Substitutions in a nanobody designed against the protease Prp

The target is the ribosomal processing cysteine protease Prp from Negativicutes.

Target sequence: MITVEITRDSVQRIVQFQVKGHSGSAPRGKDIICAGVSALTQSALLGLSQYLNRTIRWQAADGLLSMELCNLPDDQTSAVLETMLLGLKEIVKLEPDYVRIVEYRR

Starting nanobody, numbered sequentially along the chain: QVQLQESGGGLVQPGGSLRLSCAASGFTFRGSFMSWVRQAPGEGREWVSSIQPFSGHTAYADSVKGRFTIARDNVKNTLYLLMDSLKSDDTAVYYCARYPLTSGDASWGQGTQVTVSS

This is the structural model for those sequences.
Amino acid sequence: MITVEITRDSVQRIVQFQVKGHSGSAPRGKDIICAGVSALTQSALLGLSQYLNRTIRWQAADGLLSMELCNLPDDQTSAVLETMLLGLKEIVKLEPDYVRIVEYRR
Amino acid sequence: QVQLQESGGGLVQPGGSLRLSCAASGFTFRGSFMSWVRQAPGEGREWVSSIQPFSGHTAYADSVKGRFTIARDNVKNTLYLLMDSLKSDDTAVYYCARYPLTSGDASWGQGTQVTVSS
Repeated sequence: MITVEITRDSVQRIVQFQVKGHSGSAPRGKDIICAGVSALTQSALLGLSQYLNRTIRWQAADGLLSMELCNLPDDQTSAVLETMLLGLKEIVKLEPDYVRIVEYRR
Repeated sequence: QVQLQESGGGLVQPGGSLRLSCAASGFTFRGSFMSWVRQAPGEGREWVSSIQPFSGHTAYADSVKGRFTIARDNVKNTLYLLMDSLKSDDTAVYYCARYPLTSGDASWGQGTQVTVSS
């Protein structure tokens, strides 16, 4: 089970996400789902740090990718992160037993 | 087949320096997040540092910030960890890793031993 955790602030803007994969090989036919989750979440992180030049706290470790905005979110950071979340929701529709999204509020 | 081979470990005195290398093959290195993790005897694995693909933005564990530098050579498919101001607490086996969501397998090498002692 891949778990995507989304944290929103008091005005509903995304300020943090974390993706926890599983260890070991993906089940048969699930490696394309892992690739999709990875592409969406990694692209969002790159867009925030390398394109928008935002200061973020981030980690990429075995089975974990995490990002937290160090400054207040704005329309540009929200566009990146909401686009990522829309794509992830489509993946959940395809494989609801393999990928889940959990949202938190601060 | 993904292969990662660490090298460059050794015995150093406190305050010393080492450069670790990781030769990578079997995947698109320049498009991958790469990391160093370490494991002291009897301990779990501890994340040390990561580097983004392409432009190479970096992140470090608080315990190594200012002392360690992660770097990548996308032409040679090689990851580096430059370790300065080494302390006894840095004694561990150091592993090179790639972010493994797409493979599902743990993707790290055999490790290289770093020992910091007087």

All structures and binding effects here are model predictions, and experiments might show something different.

Step 1. Does the nanobody substitution p.Ser50Ile weaken binding? Prediction: Yes, greatly, so the starting design remains the reference, the best design so far. In CDR2, Ser50 rests against target Trp58 and hydrogen-bonds to the backbone of target Ala60. Isoleucine adds bulk and lacks the hydroxyl, which may explain why the variant has no reliable binding pose.

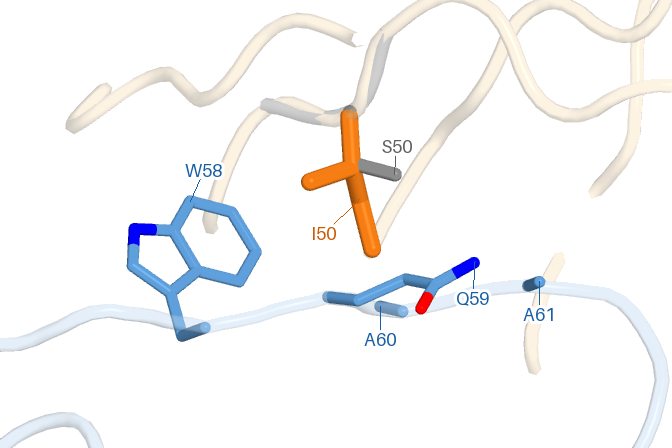
p.Ser50Ile overlaid on the reference pose near target Trp58 and Ala60, with the old side chain gray, the new one orange and target residues blue. In every panel, a dashed line is a polar contact in that particular model; a bond that most other predictions lack is treated as absent in the text.

Step 2. How should the p.Ile51Trp variant be ranked against the reference in binding the target? Prediction: Far below it. Ile51 in CDR2 only grazes target Trp58, yet the variant cannot be placed with confidence. So slight a contact does not explain the loss; perhaps the large indole distorts the loop.

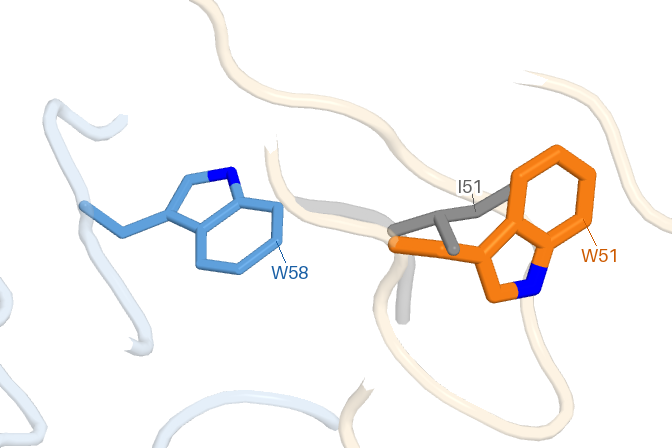
p.Ile51Trp overlaid on the reference pose beside target Trp58.

Step 3. Does the p.Leu101Ile variant bind less well than the reference? Prediction: Yes, less well. Leu101 in CDR3 brushes target Cys34 and Ser38, whereas isoleucine lies against target Val19 and Leu65 in a shifted pose. Despite new contacts elsewhere, binder Phe33 and Gln52 leave target Leu46, and Gln52 loses its hydrogen bond to target Ser49, apparently a poor trade.

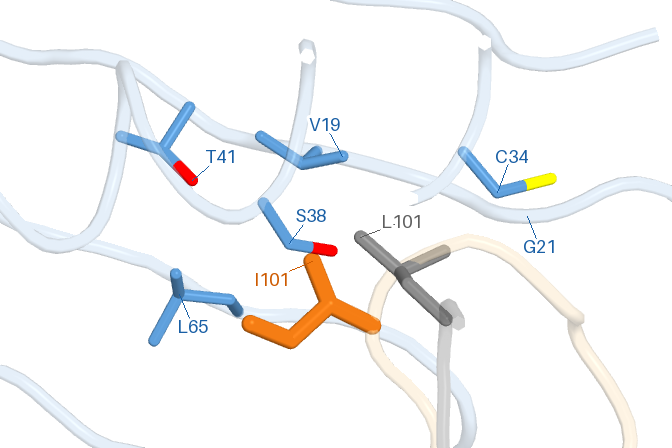
p.Leu101Ile with target Val19, Cys34, Ser38 and Leu65.

Step 4. Could you tell me whether p.Tyr99Lys tends to improve or spoil binding? Prediction: It tends to spoil it badly. Tyr99 in CDR3 sits against target Gln42, Gly63, Leu64 and Leu65, while the lysine variant finds no dependable pose. A flexible, charged side chain is probably a poor replacement for an aromatic ring on this partly nonpolar surface.

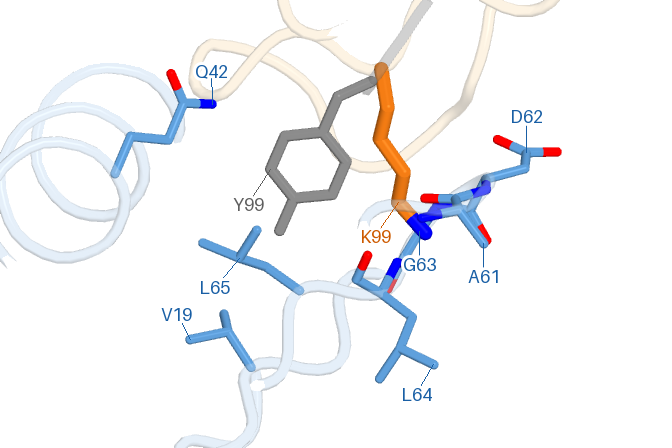
p.Tyr99Lys overlaid on the reference pose near target Gln42, Gly63, Leu64 and Leu65.

Step 5. Does p.Ala106Leu weaken binding? Prediction: No, it strengthens it, and this variant becomes the reference. Ala106 in CDR3 has no lasting contact with the target, and leucine just reaches target Asp62. The longer side chain may cover a little more surface, though that light touch hardly explains the gain.

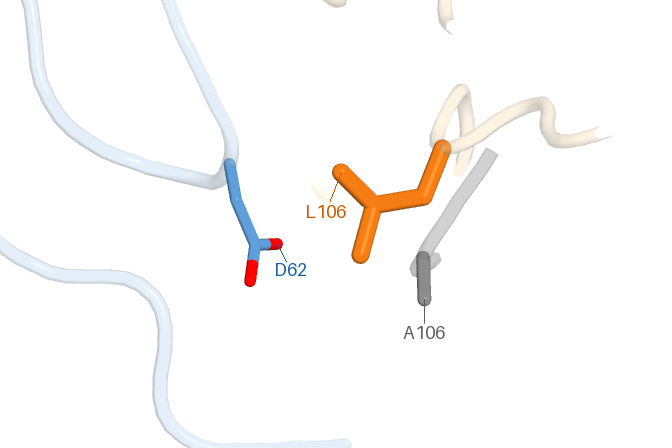
p.Ala106Leu beside target Asp62.

Step 6. How should p.Phe33Gln be ranked against the reference? Prediction: Far below it. Phe33 in CDR1 nestles among target Gln42, Leu45 and Leu46 on a helix and Trp58 and Ala60 on a strand. With glutamine, no convincing pose emerges. Its polar amide seems ill suited to this largely hydrophobic patch.

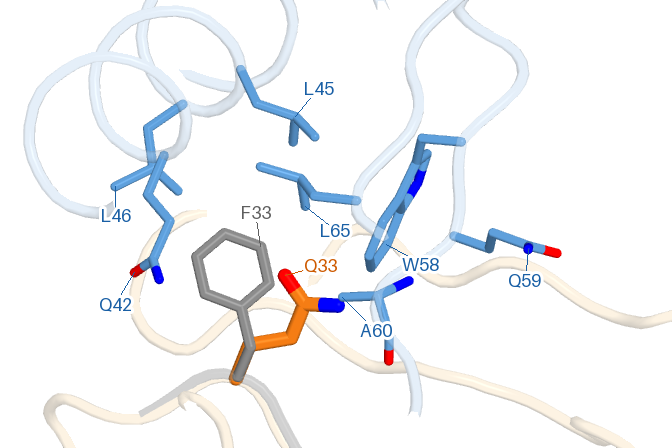
p.Phe33Gln overlaid on the reference pose near target Leu45, Leu46 and Trp58.

Step 7. Does the p.Pro53Gln variant bind less well than the reference? Prediction: Yes, much less well. Pro53 in CDR2 leans on target Leu46, and its backbone hydrogen-bonds to target Gln50. The variant's placement is uncertain. Proline restricts the backbone, so replacing it may loosen the turn that presents both contacts.

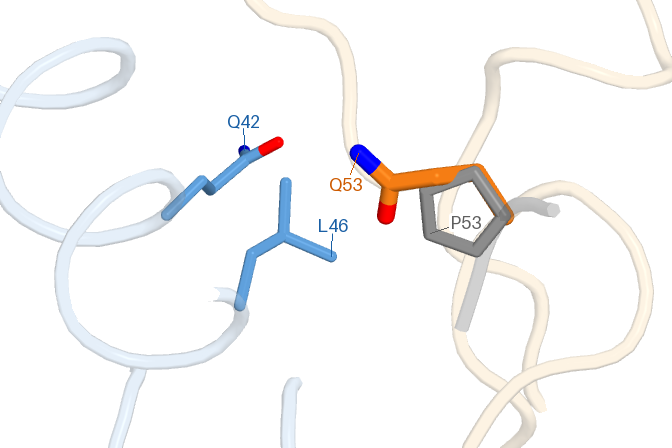
p.Pro53Gln with target Gln42 and Leu46.

Step 8. Would you say p.His57Phe tends to improve or spoil binding? Prediction: It seems to do neither, so histidine stays. His57 in CDR2 touches target Ser49, and phenylalanine touches both Ser49 and Gln50. Either flat ring appears to serve here, suggesting that the ring nitrogens of histidine are dispensable.

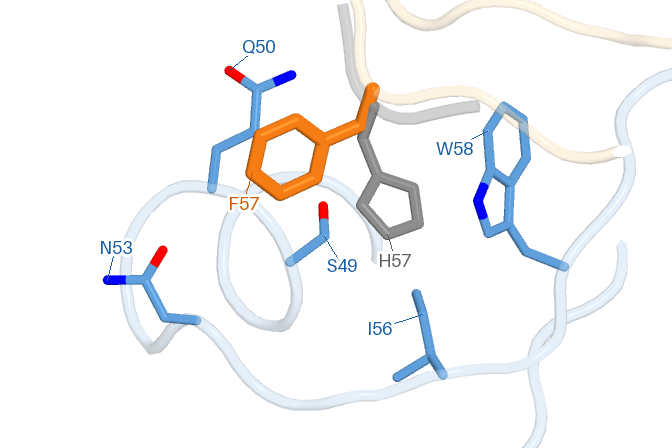
p.His57Phe with target Ser49 and Gln50.

Step 9. Does p.Pro53Met weaken binding? Prediction: Yes, severely. Proline's contacts with target Leu46 and Gln50 give way to an unsettled pose. Nonpolar methionine fares poorly, as polar glutamine does, so the shape and rigidity of proline probably count for more than hydrophobicity alone.

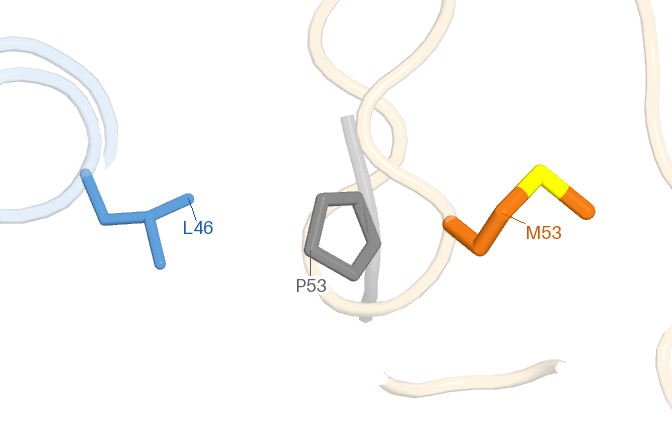
p.Pro53Met overlaid on the reference pose beside target Leu46.

Step 10. Where should p.Phe33Val rank against the reference? Prediction: Far below it. Of phenylalanine's target partners, valine keeps only Trp58. Binder Gln52 also loses its contact with target Leu45 and its hydrogen bonds to target Ser49 and Gln50. Valine is hydrophobic but looks too short to bridge strand and helix.

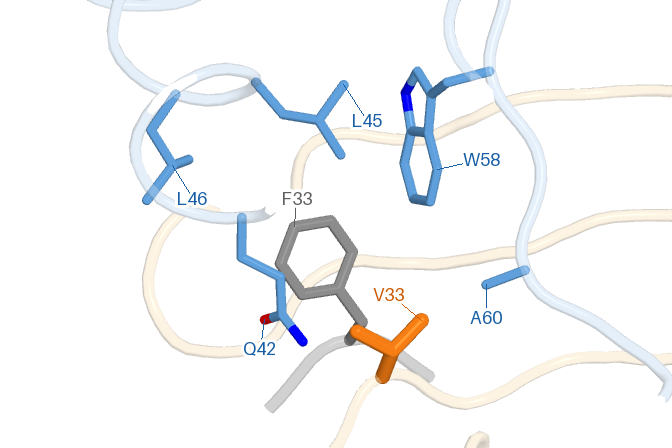
p.Phe33Val with target Gln42, Leu45, Leu46, Trp58 and Ala60.

Step 11. Does the p.Phe33Thr variant bind less well than the reference? Prediction: Yes, far less well. The ring that spans target Leu45, Leu46 and Trp58 is gone, and no trustworthy pose remains. Threonine resembles valine in size but carries a hydroxyl, so it probably combines short reach with unwelcome polarity.

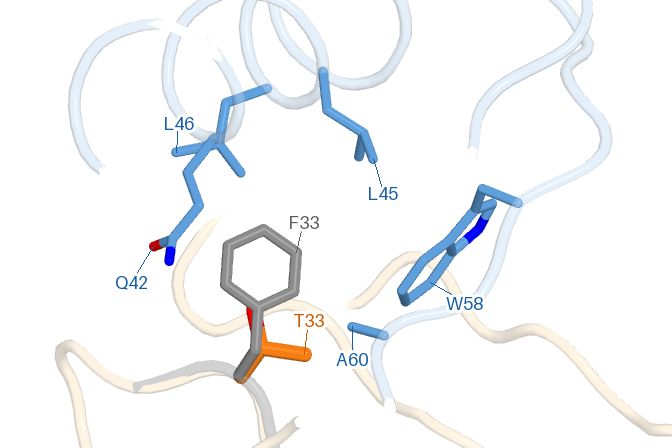
p.Phe33Thr overlaid on the reference pose near target Leu45, Leu46 and Trp58.

Step 12. Could you let me know whether p.Leu101Met tends to improve or spoil binding? Prediction: It tends to improve it, and Met101 joins Leu106 in the reference. Methionine keeps leucine's backbone-to-backbone hydrogen bond with target Ala35, while adding packing against target Ser38 and a hydrogen bond from its own backbone to that serine. An unbranched chain may fit along this helix more easily than leucine or isoleucine.

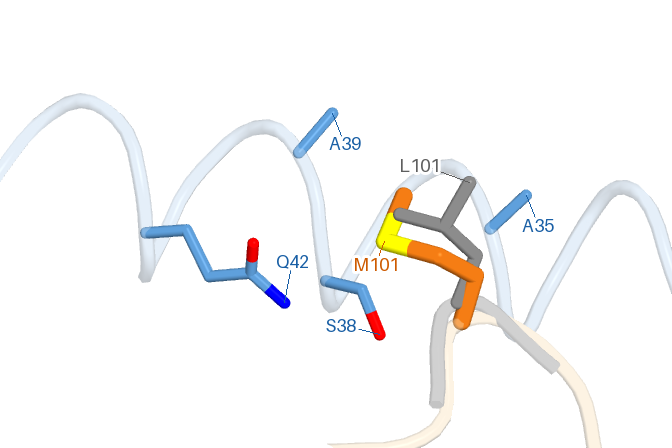
p.Leu101Met with target Ala35, Ser38, Ala39 and Gln42.

Step 13. Does p.Tyr99Lys weaken binding in this updated reference? Prediction: Yes, by a wide margin. Tyr99 now contacts target Gln42, Ala60, Leu64 and Leu65, and lysine again leaves the pose in doubt. The other CDR3 substitutions apparently cannot make up for trading this ring for a charge.

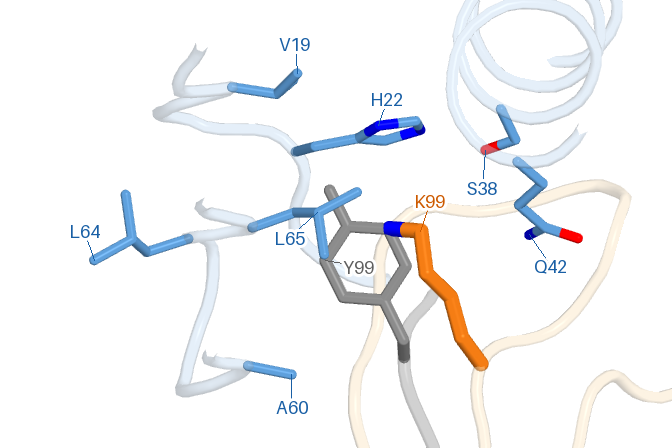
p.Tyr99Lys with target Gln42, Ala60, Leu64 and Leu65.

Step 14. How should p.Gln52Leu be ranked against the reference? Prediction: Far below it. Gln52 in CDR2 lies along target Leu45, Leu46 and Trp58 and hydrogen-bonds to target Ser49 and Gln50. The variant has no well-defined pose, plausibly because leucine's branched, nonpolar side chain cannot supply those bonds.

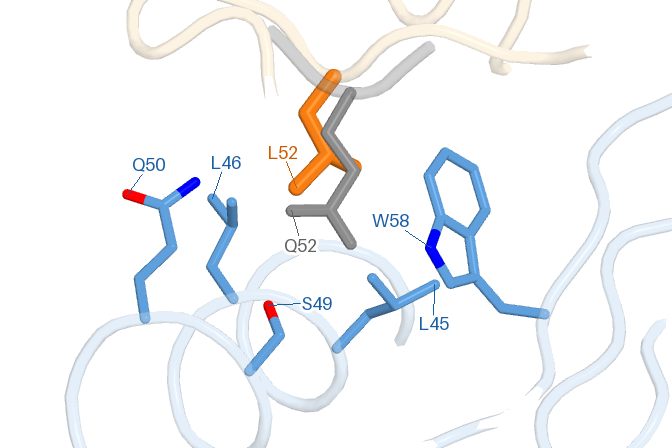
p.Gln52Leu with target Leu45, Leu46, Ser49, Gln50 and Trp58.

Step 15. Does the p.Phe33Asn variant bind less well than the reference? Prediction: Yes, much less well. Phenylalanine's broad contact with the target helix and strand is replaced by no reliable arrangement. Asparagine is small and polar, which reinforces the inference that this patch needs a large nonpolar face.

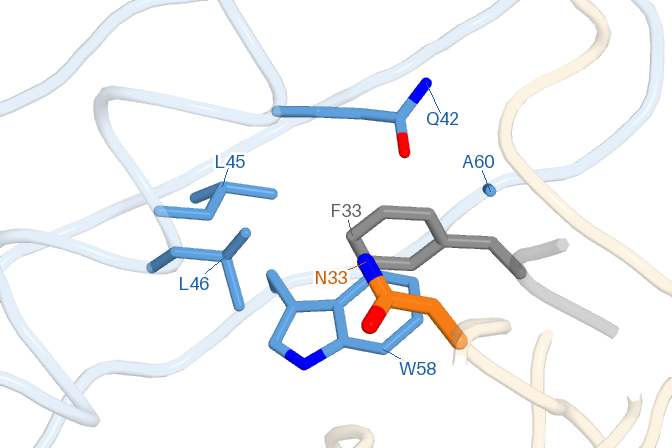
p.Phe33Asn with target Gln42, Leu45, Leu46, Trp58 and Ala60.

Step 16. Please tell me, does p.His57Ile tend to improve or spoil binding? Prediction: It tends to spoil it greatly. Both side chains touch target Gln50, but in the variant binder Met101 loses its packing and hydrogen bond with target Ser38. The local contacts do not explain the drop. Since phenylalanine is tolerated, a flat ring may fit better than a branched chain.

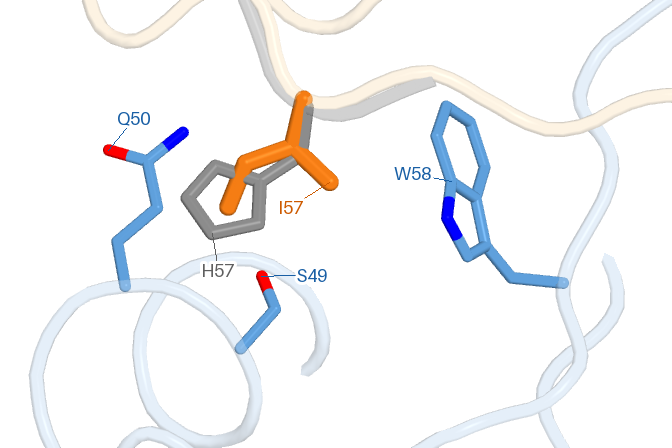
p.His57Ile with target Ser49, Gln50 and Trp58.

Step 17. Does p.Ser50Trp weaken binding? Prediction: Yes, sharply. Serine fits against target Trp58 and bonds to the backbone of target Ala60, whereas tryptophan yields no credible pose. Together with the isoleucine result, this suggests a tight space suited to a small hydrogen-bonding residue.

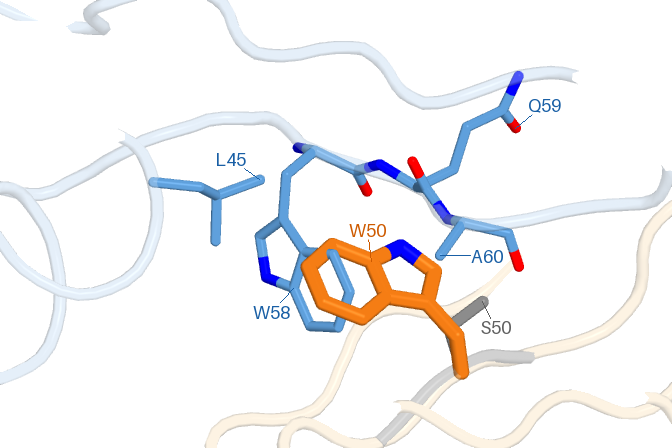
p.Ser50Trp overlaid on the reference pose near target Trp58 and Ala60.

Step 18. Where should p.Gln52Met rank against the reference? Prediction: Far below it. Methionine still lies against target Leu45, Leu46 and Trp58 but makes no hydrogen bonds to target Ser49 or Gln50. The pose shifts, adding some contacts while binder Phe33 and Pro53 leave target Leu46. As with leucine, the missing amide is the likely cause.

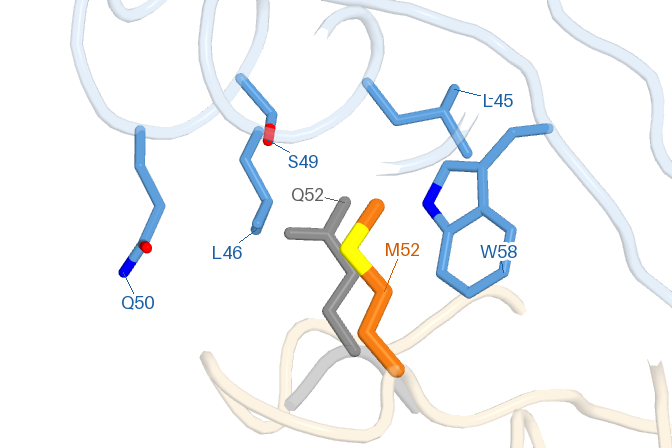
p.Gln52Met with target Leu45, Leu46, Ser49, Gln50 and Trp58.

Step 19. Does the p.Gly104Ile variant bind less well than the reference? Prediction: No, it binds better and becomes the reference. Gly104 in CDR3 makes no persistent contact, while isoleucine reaches target Ile2, Val19 and Gly21. Covering this nonpolar patch seems to outweigh the loss of packing between binder Met101 and target Ser38.

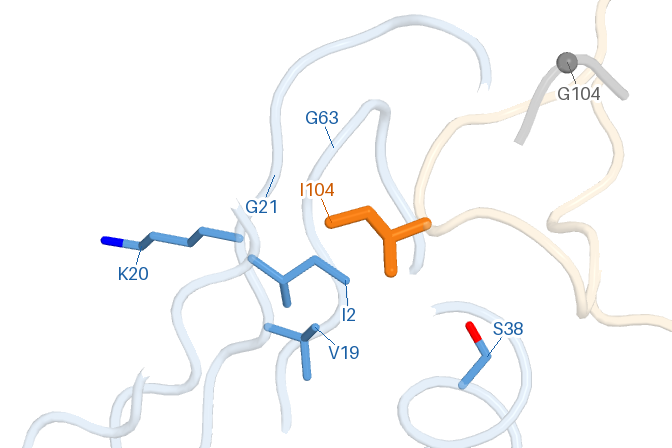
p.Gly104Ile near target Ile2, Val19 and Gly21, with the previous binder overlaid on the new pose.

The best design overall carries p.Leu101Met/p.Gly104Ile/p.Ala106Leu and is predicted to bind far better than the starting nanobody.

Final sequence: QVQLQESGGGLVQPGGSLRLSCAASGFTFRGSFMSWVRQAPGEGREWVSSIQPFSGHTAYADSVKGRFTIARDNVKNTLYLLMDSLKSDDTAVYYCARYPMTSIDLSWGQGTQVTVSS

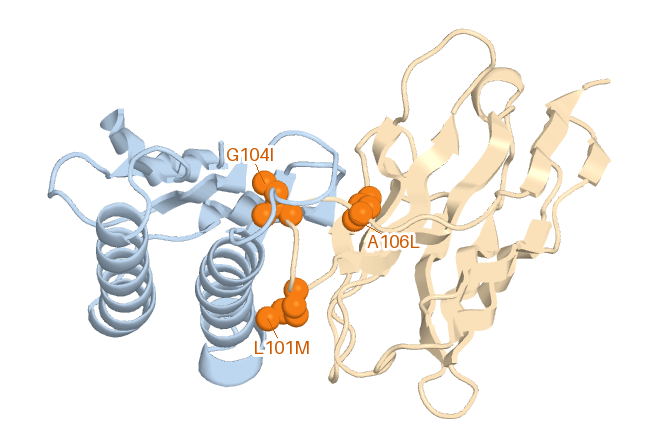
The whole final complex, with the target pale blue, the binder pale orange and side chains that differ from the start as orange spheres.

The predictions favor a binder that bridges the target helix around Leu45 and Leu46 and the strand around Trp58. On the binder, this calls for a large nonpolar ring at Phe33, a small hydroxyl-bearing residue at Ser50, an amide that both packs and hydrogen-bonds at Gln52, and a rigid Pro53. They also favor keeping Ile51 and the aromatic Tyr99, with either histidine or phenylalanine at position 57.

The predicted gains come from nonpolar side chains in CDR3. In the final model, Met101 lies against target Ala39 and Gln42, Ile104 covers target Ile2, Val19 and Gly21, and Leu106 meets target Ala61 and Asp62. The binder changes predicted to hurt, and so best avoided, are small or polar residues at 33, extra bulk at 50 or 51, loss of the amide at 52, flexible replacements at 53, lysine at 99, and isoleucine at 57 or 101.